Substitutions in a nanobody against a HicA family toxin

A histidine on a strand of the target, a bacterial addiction module toxin of the HicA family, marked this site: in the starting model, acidic side chains from the nanobody's CDR2 and CDR3 hydrogen-bonded to it. All structures and outcomes here were computed, so they are plausible predictions that no measurement has checked.

Target sequence: MPSIPRRVIEASLLIKGFVKEDGTHHCYFHHEYKGKRTGSYTYTSHGSGFKEYDDNLLNQMKKQLRLKRFGEVRDLLKCPMTKDLYNEKLREDGLID

Starting nanobody: QVQLVESGGGLVQPGGSLRLSCAASGFTFSDFIMTWVRQAPGKGPEWIADINTDGTIDRDDSTKGRFTISRDNAKNTLYLQMTSLKPEDTALYYCTAEKVGIYPGEKSKTYRGPGTQVTVSS

In silico complex, binder last:
């Protein structure tokens, strides 16, 4: 599968209800629901040499985002999965109320 | 009494190899993302690679193929195998350990070692 650019991932997560926490090396994105962290998160790496996310890195993100299918990771990080649909998937899995 | 101690640095000729170690104590090593970072005099820190708790590696393209990160959770040790060393690899190399707080009120933890010097010169 094609890699996903870092900037696309970051922009998508911000639109979809994730809140950024900057570190020195890693930039963390925490999912929030009703103003509280849900435990779903992922991160991107700073630096000019870390621009693309391949299937191996996306599989790590799948686990952190608590998604069941690899295709859902791409749907969330690009399209068509919306903020509301992601929240609904977590609710269906009993991870949020 | 968290401790990260790097070793294995030194003076090496161009084209040479070194294996760096980072020995960890005082925390649950297997729960942390481990990272190698280098810093040359007068320059900002340069991230080399990290290795997550499940073994997933993210690495900088410029040293890909010459530098290999690995971890041994049984020995609480992080490694960096360096080959085909060049003068521009001269820097202080240090490891970091990182565990993000993911629940409300939970604090993130970050630790850094003092580093080991690598000098590549003829």
């Amino acid at each position: 599968m094609p890699s996903i650019p870092r900037r696309v991932i970051e922009a998508s997560l911000l639109i979809k209800g994730f809140v950024k926490e900057d570190g020195t090396h890693h930039c963390y994105f925490h999912h929030e629901y009703k103003g509280k962290r849900t435990g779903s998160y992922t991160y991107t790496s700073h630096g000019s040499g870390f621009k693309e996310y391949d299937d191996n890195l996306l599989n790590q993100m799948k686990k952190q985002l608590r998604l069941k299918r690899f295709g859902e990771v791409r749907d969330l990080l690009k399209c068509p999965m919306t903020k509301d649909l992601y929240n609904e998937k977590l609710r269906e899995d009993g991870l949020i109320d | 009494q968290v401790q990260l101690v790097e070793s294995g640095g030194g003076l090496v000729q161009p084209g040479g190899s070194l294996r760096l170690s980072c020995a960890a104590s005082g925390f649950t090593f297997s729960d942390f993302i481990m990272t190698w970072v280098r810093q040359a005099p007068g320059k900002g820190p340069e991230w080399i690679a990290d290795i997550n708790t499940d073994g997933t590696i993210d690495r900088d393209d410029s040293t890909k193929g010459r530098f290999t990160i690995s971890r041994d959770n049984a020995k609480n040790t992080l490694y960096l195998q360096m080959t085909s060393l060049k003068p521009e690899d001269t820097a202080l190399y240090y490891c970091t350990a990182e565990k993000v707080g993911i629940y409300p009120g939970e604090k993130s933890k970050t630790y850094r070692g003092p580093g080991t010097q690598v000098t590549v010169s003829s």

Numbering runs sequentially along each chain, not by an antibody scheme. All substitutions were in the binder, and each mutant was compared with the working design, the best one up to that point.

1. Ile33Leu changed a CDR1 residue that rested against target Tyr43. The mutant scored about level with the start and was not kept. Leucine touched target His26 instead and binder Glu98 gained hydrogen bonds to target Thr24, but CDR2 lost links to target Gln60 and Lys63. Gains and losses may have cancelled.

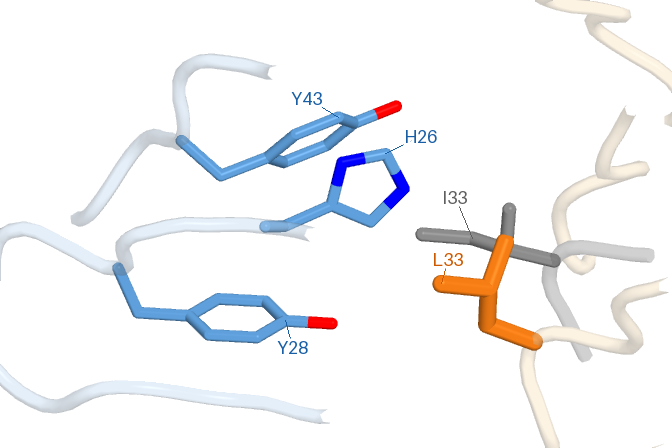
Ile33Leu, with the old side chain in gray, the new one in orange, and target His26, Tyr28 and Tyr43 in blue. In every panel, a dashed line is a polar contact in that particular model; a bond that most other predictions lack is treated as absent in the text.

2. Glu98Phe replaced the CDR3 carboxylate that hydrogen-bonded to target His26 and Tyr28. By the model, this mutant was far less likely to bind. It could not be placed reliably, plausibly because a phenyl ring adds bulk and cannot accept those bonds.

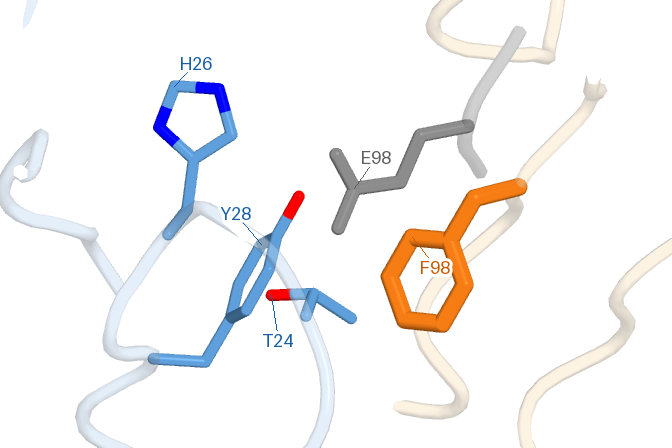
Glu98Phe beside target Thr24, His26 and Tyr28.

3. Thr56Ser+Gly101Tyr+Ser108Thr altered a CDR2 threonine lying against target Gln60, a CDR3 glycine whose backbone bonded to target Arg37, and a CDR3 serine grazing target Glu21. The combination scored far below the working design. No dependable complex emerged, and this mutant alone could not assign the blame.

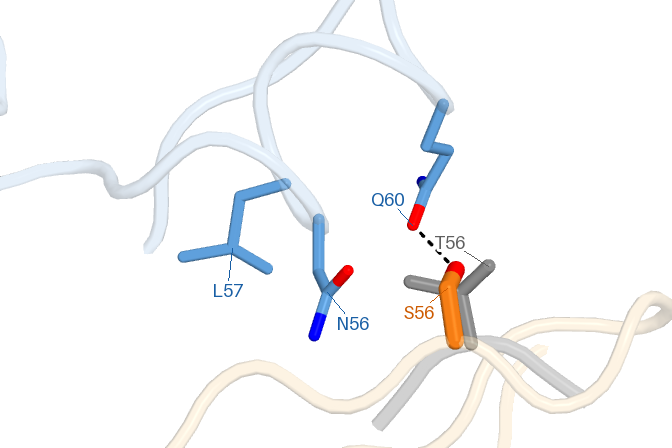
Thr56Ser with target Asn56, Leu57 and Gln60.

4. Gly101Tyr alone changed the glycine bonded to target Arg37. It gave a far poorer predicted binder, with no settled binding mode, so this substitution was enough to account for the previous drop. The loop may need a backbone shape that glycine adopts most easily.

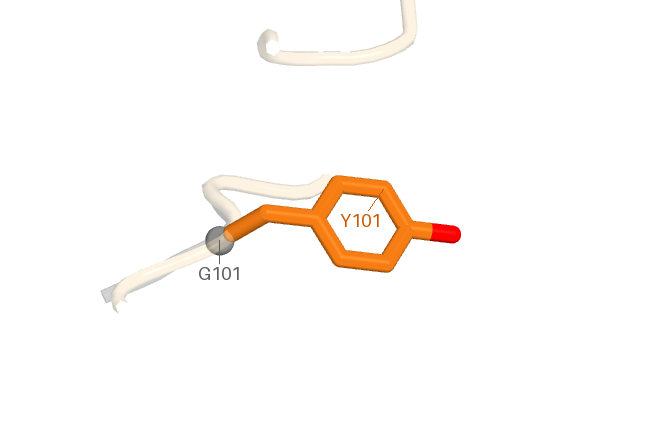
Gly101Tyr, with no target residue near enough to draw.

5. Asp58Thr replaced a CDR2 aspartate that hydrogen-bonded to target Ser45 and lay against target Phe50 and Leu57. The mutant scored above the working design and took its place. Threonine touched target Ser45 and Phe50 without the hydrogen bond, while in the binder's framework Val37 reached target His25 and Trp47 reached target Ser45 and Gly47. A neutral side chain probably suited this partly hydrophobic patch better than a charge.

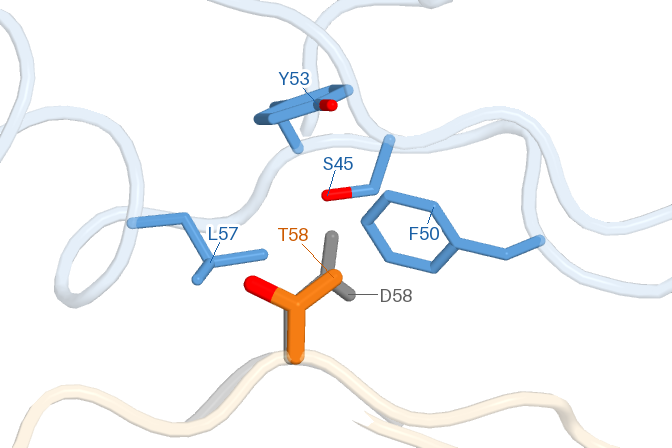
Asp58Thr among target Ser45, Phe50, Tyr53 and Leu57.

6. Asn52Met exchanged the CDR2 amide that hydrogen-bonded to target Tyr43 and Gln60. Binding became far less likely, by the model, and the complex was uncertain. The longer, nonpolar methionine presumably left those polar partners unsatisfied.

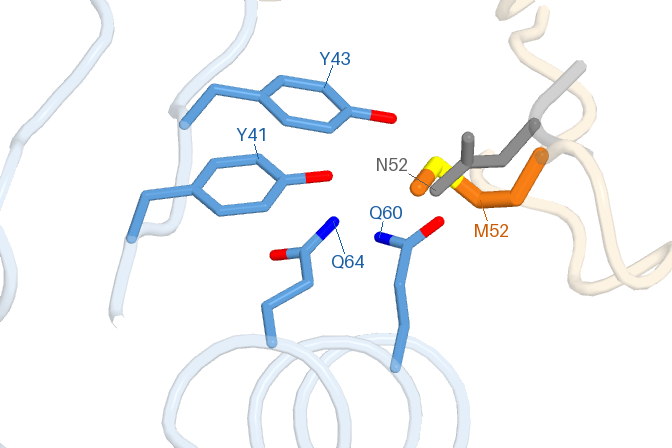
Asn52Met near target Tyr41, Tyr43, Gln60 and Gln64.

7. Val100Gln changed a CDR3 valine nestled among target Tyr28, His30 and Tyr41. The result was a poorer predicted binder. Glutamine hydrogen-bonded to target Glu21 and His30 but gave up target Tyr41, and binder Ile102 lost its backbone bond to target Gly39. The new polar contacts apparently did not repay the loss of a compact fit.

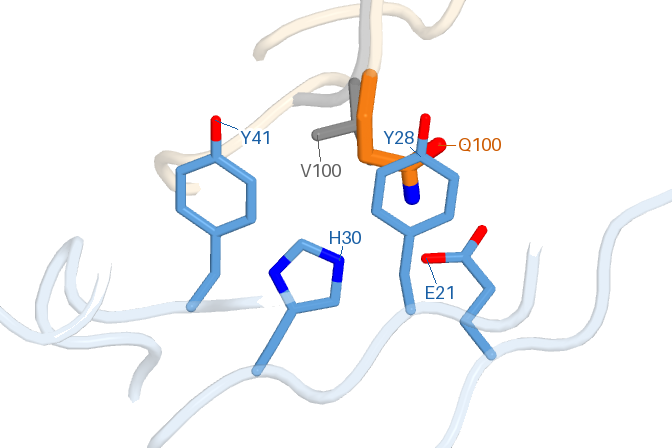
Val100Gln with target Glu21, Tyr28, His30 and Tyr41.

8. Glu98Gln put an amide in place of the carboxylate bonded to target His26 and Tyr28. It scored far below the working design and had no trustworthy placement. Because glutamine is nearly the same size, the charge or the acceptor oxygens of glutamate probably mattered.

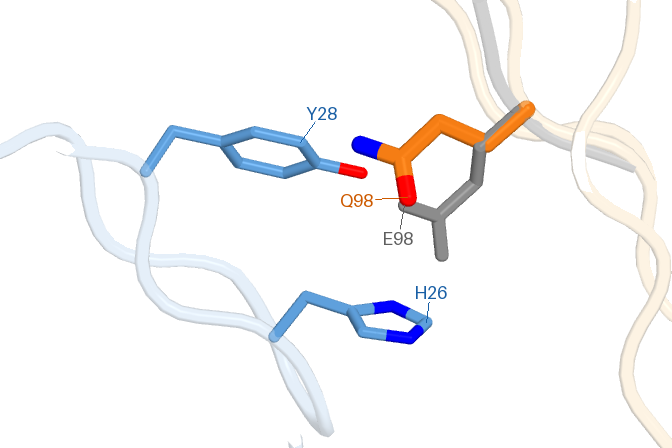
Glu98Gln, overlaid on the earlier design's pose, with target His26 and Tyr28.

9. Arg59Ala shortened a CDR2 arginine that only brushed target Phe50. The model rated the mutant less likely to bind. Alanine kept that faint contact, but the backbone hydrogen bond between binder Asp61 and target Gly49 disappeared. Arginine may have helped position the neighbouring backbone.

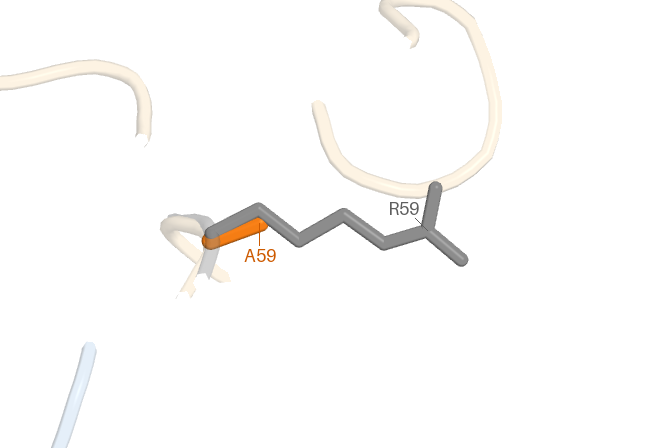
Arg59Ala, with no target residue close enough to show.

10. Ile33Leu, now alongside binder Thr58, again replaced the isoleucine against target Tyr43. This was a better predicted binder and became the working design. Leucine touched both His26 and Tyr43 of the target. Binder Thr35 also met target His26, binder Thr58 reached target Leu57, and binder Asp60 bonded to the backbone of target Phe50. Asp58Thr had perhaps shifted the fit enough for a previously neutral substitution to help.

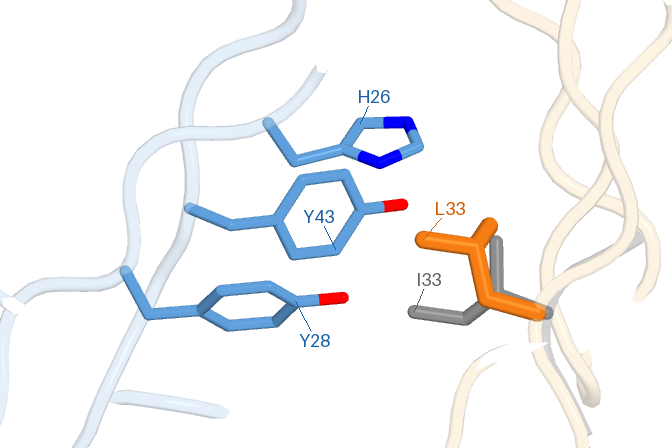
Ile33Leu beside target His26, Tyr28 and Tyr43.

11. Asn52Asp+Pro104Glu+Thr110Asn changed the asparagine bonded to target Tyr43 and Gln60, a CDR3 proline against target Arg37, and a CDR3 threonine without a lasting target contact. The mutant scored above the working design, and all three substitutions were carried forward. Aspartate kept the hydrogen bonds, while binder Asp54 traded its salt bridge with target Lys63 for a bond to target Gln60. The glutamate only skimmed target Gly35, Lys36 and Arg37, and the new asparagine found no steady partner. Added negative charge may have suited the basic residues nearby, but no single substitution could be credited from this mutant.

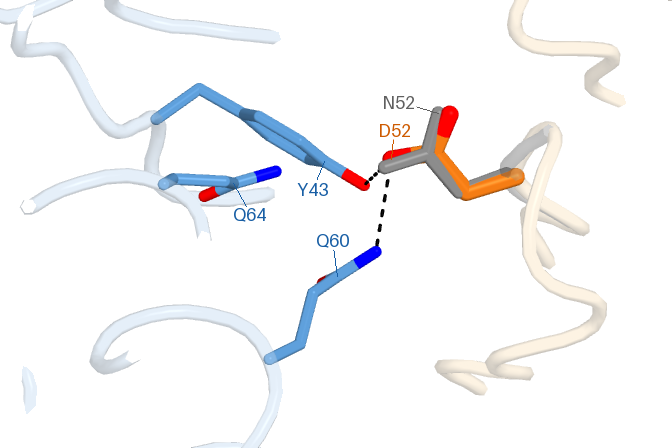
Asn52Asp with target Tyr43, Gln60 and Gln64.

12. Gly101Thr added a small branched side chain where the backbone bonded to target Arg37. The mutant was far less likely to bind, by the model, which found no convincing arrangement. With threonine faring like tyrosine, losing glycine looked a likelier cause than aromatic bulk.

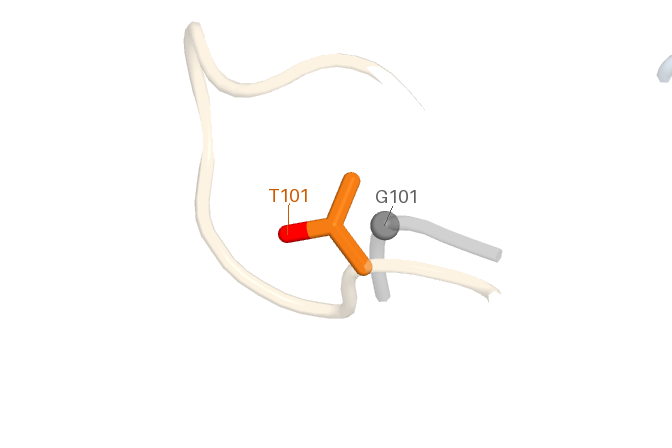
Gly101Thr, with no target residue within drawing range.

13. Asp52Met+Glu98Tyr+Tyr103Phe replaced the aspartate bonded to target Tyr43 and Gln60, the glutamate bonded to target His26 and Tyr28, and a CDR3 tyrosine lying on target Thr38 and Gly39. A far poorer predicted binder resulted, its position unresolved. Losing the carboxylates was the likely cause given earlier mutants, though the effects were not separated.

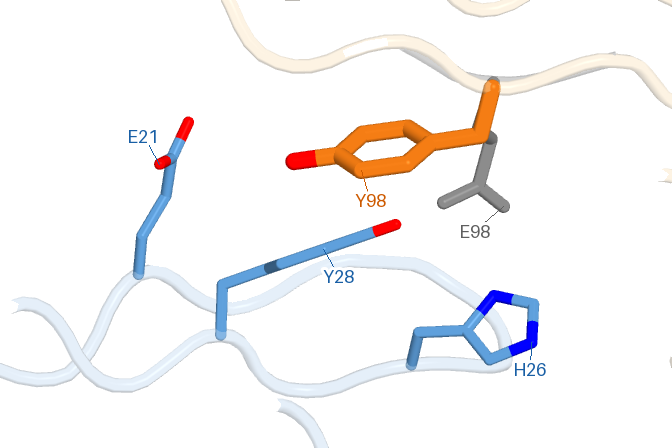
Glu98Tyr, overlaid on the earlier design's pose, with target Glu21, His26 and Tyr28.

14. Val100Leu lengthened the side chain sitting against target Tyr28 and Tyr41. It scored far below the working design. Leucine kept those neighbours and added target His30, while binder Thr35 lost touch with target His26. These modest changes did not explain so large a drop, although leucine, like glutamine, lacks valine's short, beta-branched shape.

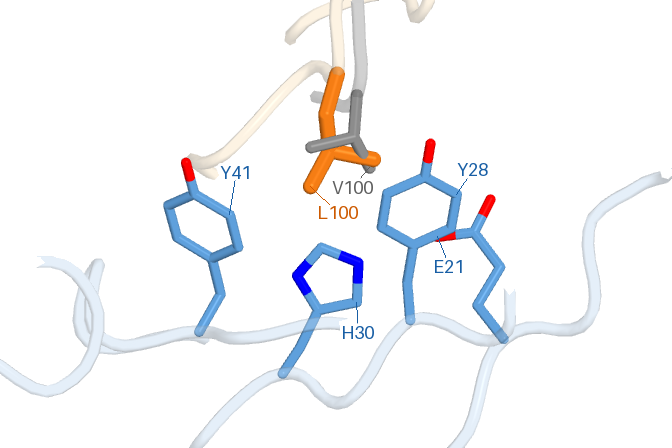
Val100Leu among target Glu21, Tyr28, His30 and Tyr41.

15. Asp52Asn reverted the aspartate bonded to target Tyr43 and Gln60. By the model, binding became less likely. Asparagine kept those bonds and binder Ile102 regained contact with target Gly39, but binder Asp54 lost its bond to target Gln60. The reversion isolated a benefit of aspartate, possibly through its charge or the positioning of its neighbour.

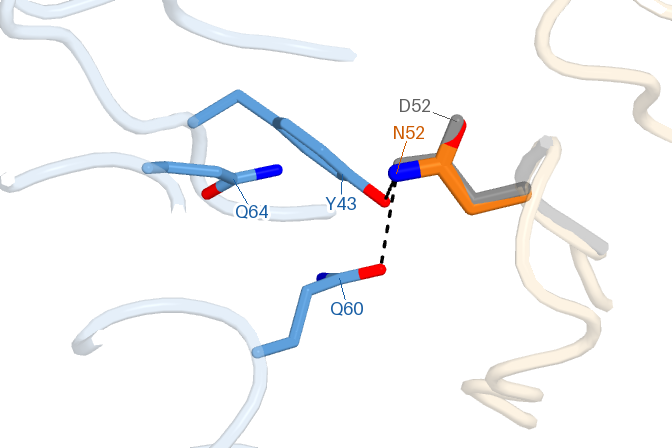
Asp52Asn beside target Tyr43, Gln60 and Gln64.

16. Thr35Leu+Glu98Asn+Ile102Trp altered a CDR1 threonine touching target His26, the glutamate bonded to target His26 and Tyr28, and a CDR3 isoleucine against target Tyr41. The mutant scored far below the working design and yielded no reliable complex. Losing the glutamate may have sufficed, so the other substitutions could not be judged.

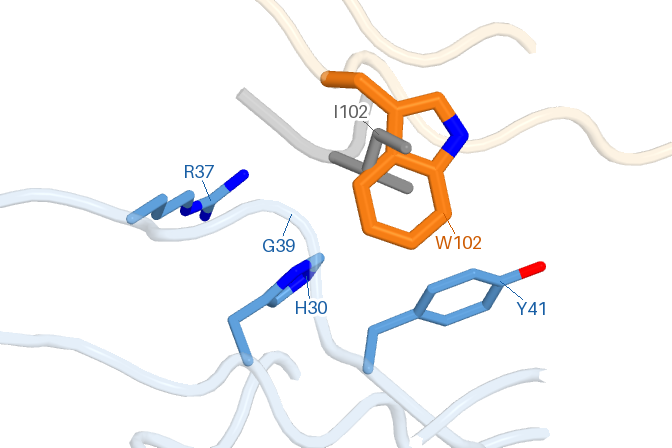
Ile102Trp, overlaid on the earlier design's pose, with target His30, Arg37, Gly39 and Tyr41.

The best design was mutant 11, a far better predicted binder than the start, with a confidently modelled interface. It carried Ile33Leu+Asn52Asp+Asp58Thr+Pro104Glu+Thr110Asn.

Final sequence: QVQLVESGGGLVQPGGSLRLSCAASGFTFSDFLMTWVRQAPGKGPEWIADIDTDGTITRDDSTKGRFTISRDNAKNTLYLQMTSLKPEDTALYYCTAEKVGIYEGEKSKNYRGPGTQVTVSS

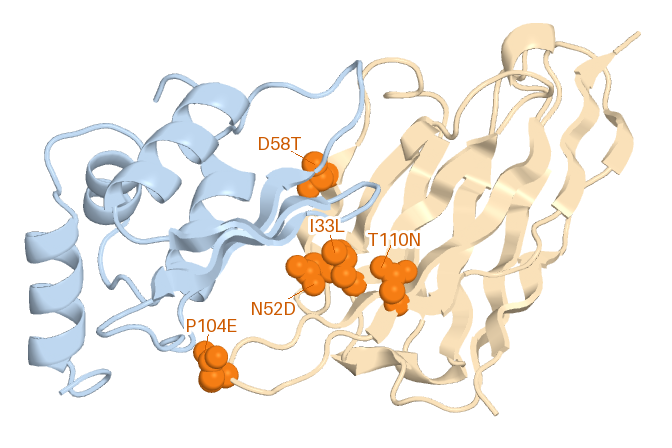
The whole final complex, with the target pale blue, the binder pale orange, and side chains that differ from the start as orange spheres.

The predictions favored a binder that met the target's histidine and tyrosines with carboxylates: Glu98 for target His26 and Tyr28, and Asp52 for target Tyr43 and Gln60. They also favored compact Val100 against target Tyr28 and Tyr41, Gly101 beside target Arg37, neutral Thr58 by target Phe50 and Leu57, and, with that threonine present, Leu33 spanning target His26 and Tyr43. Binder Trp47 and Asp50 contacted target His25 and His26 respectively but were never varied. The changes to avoid, by the model, were replacing binder Glu98 even with glutamine, putting methionine at 52, lengthening 100, adding a side chain at 101 and trimming Arg59 to alanine.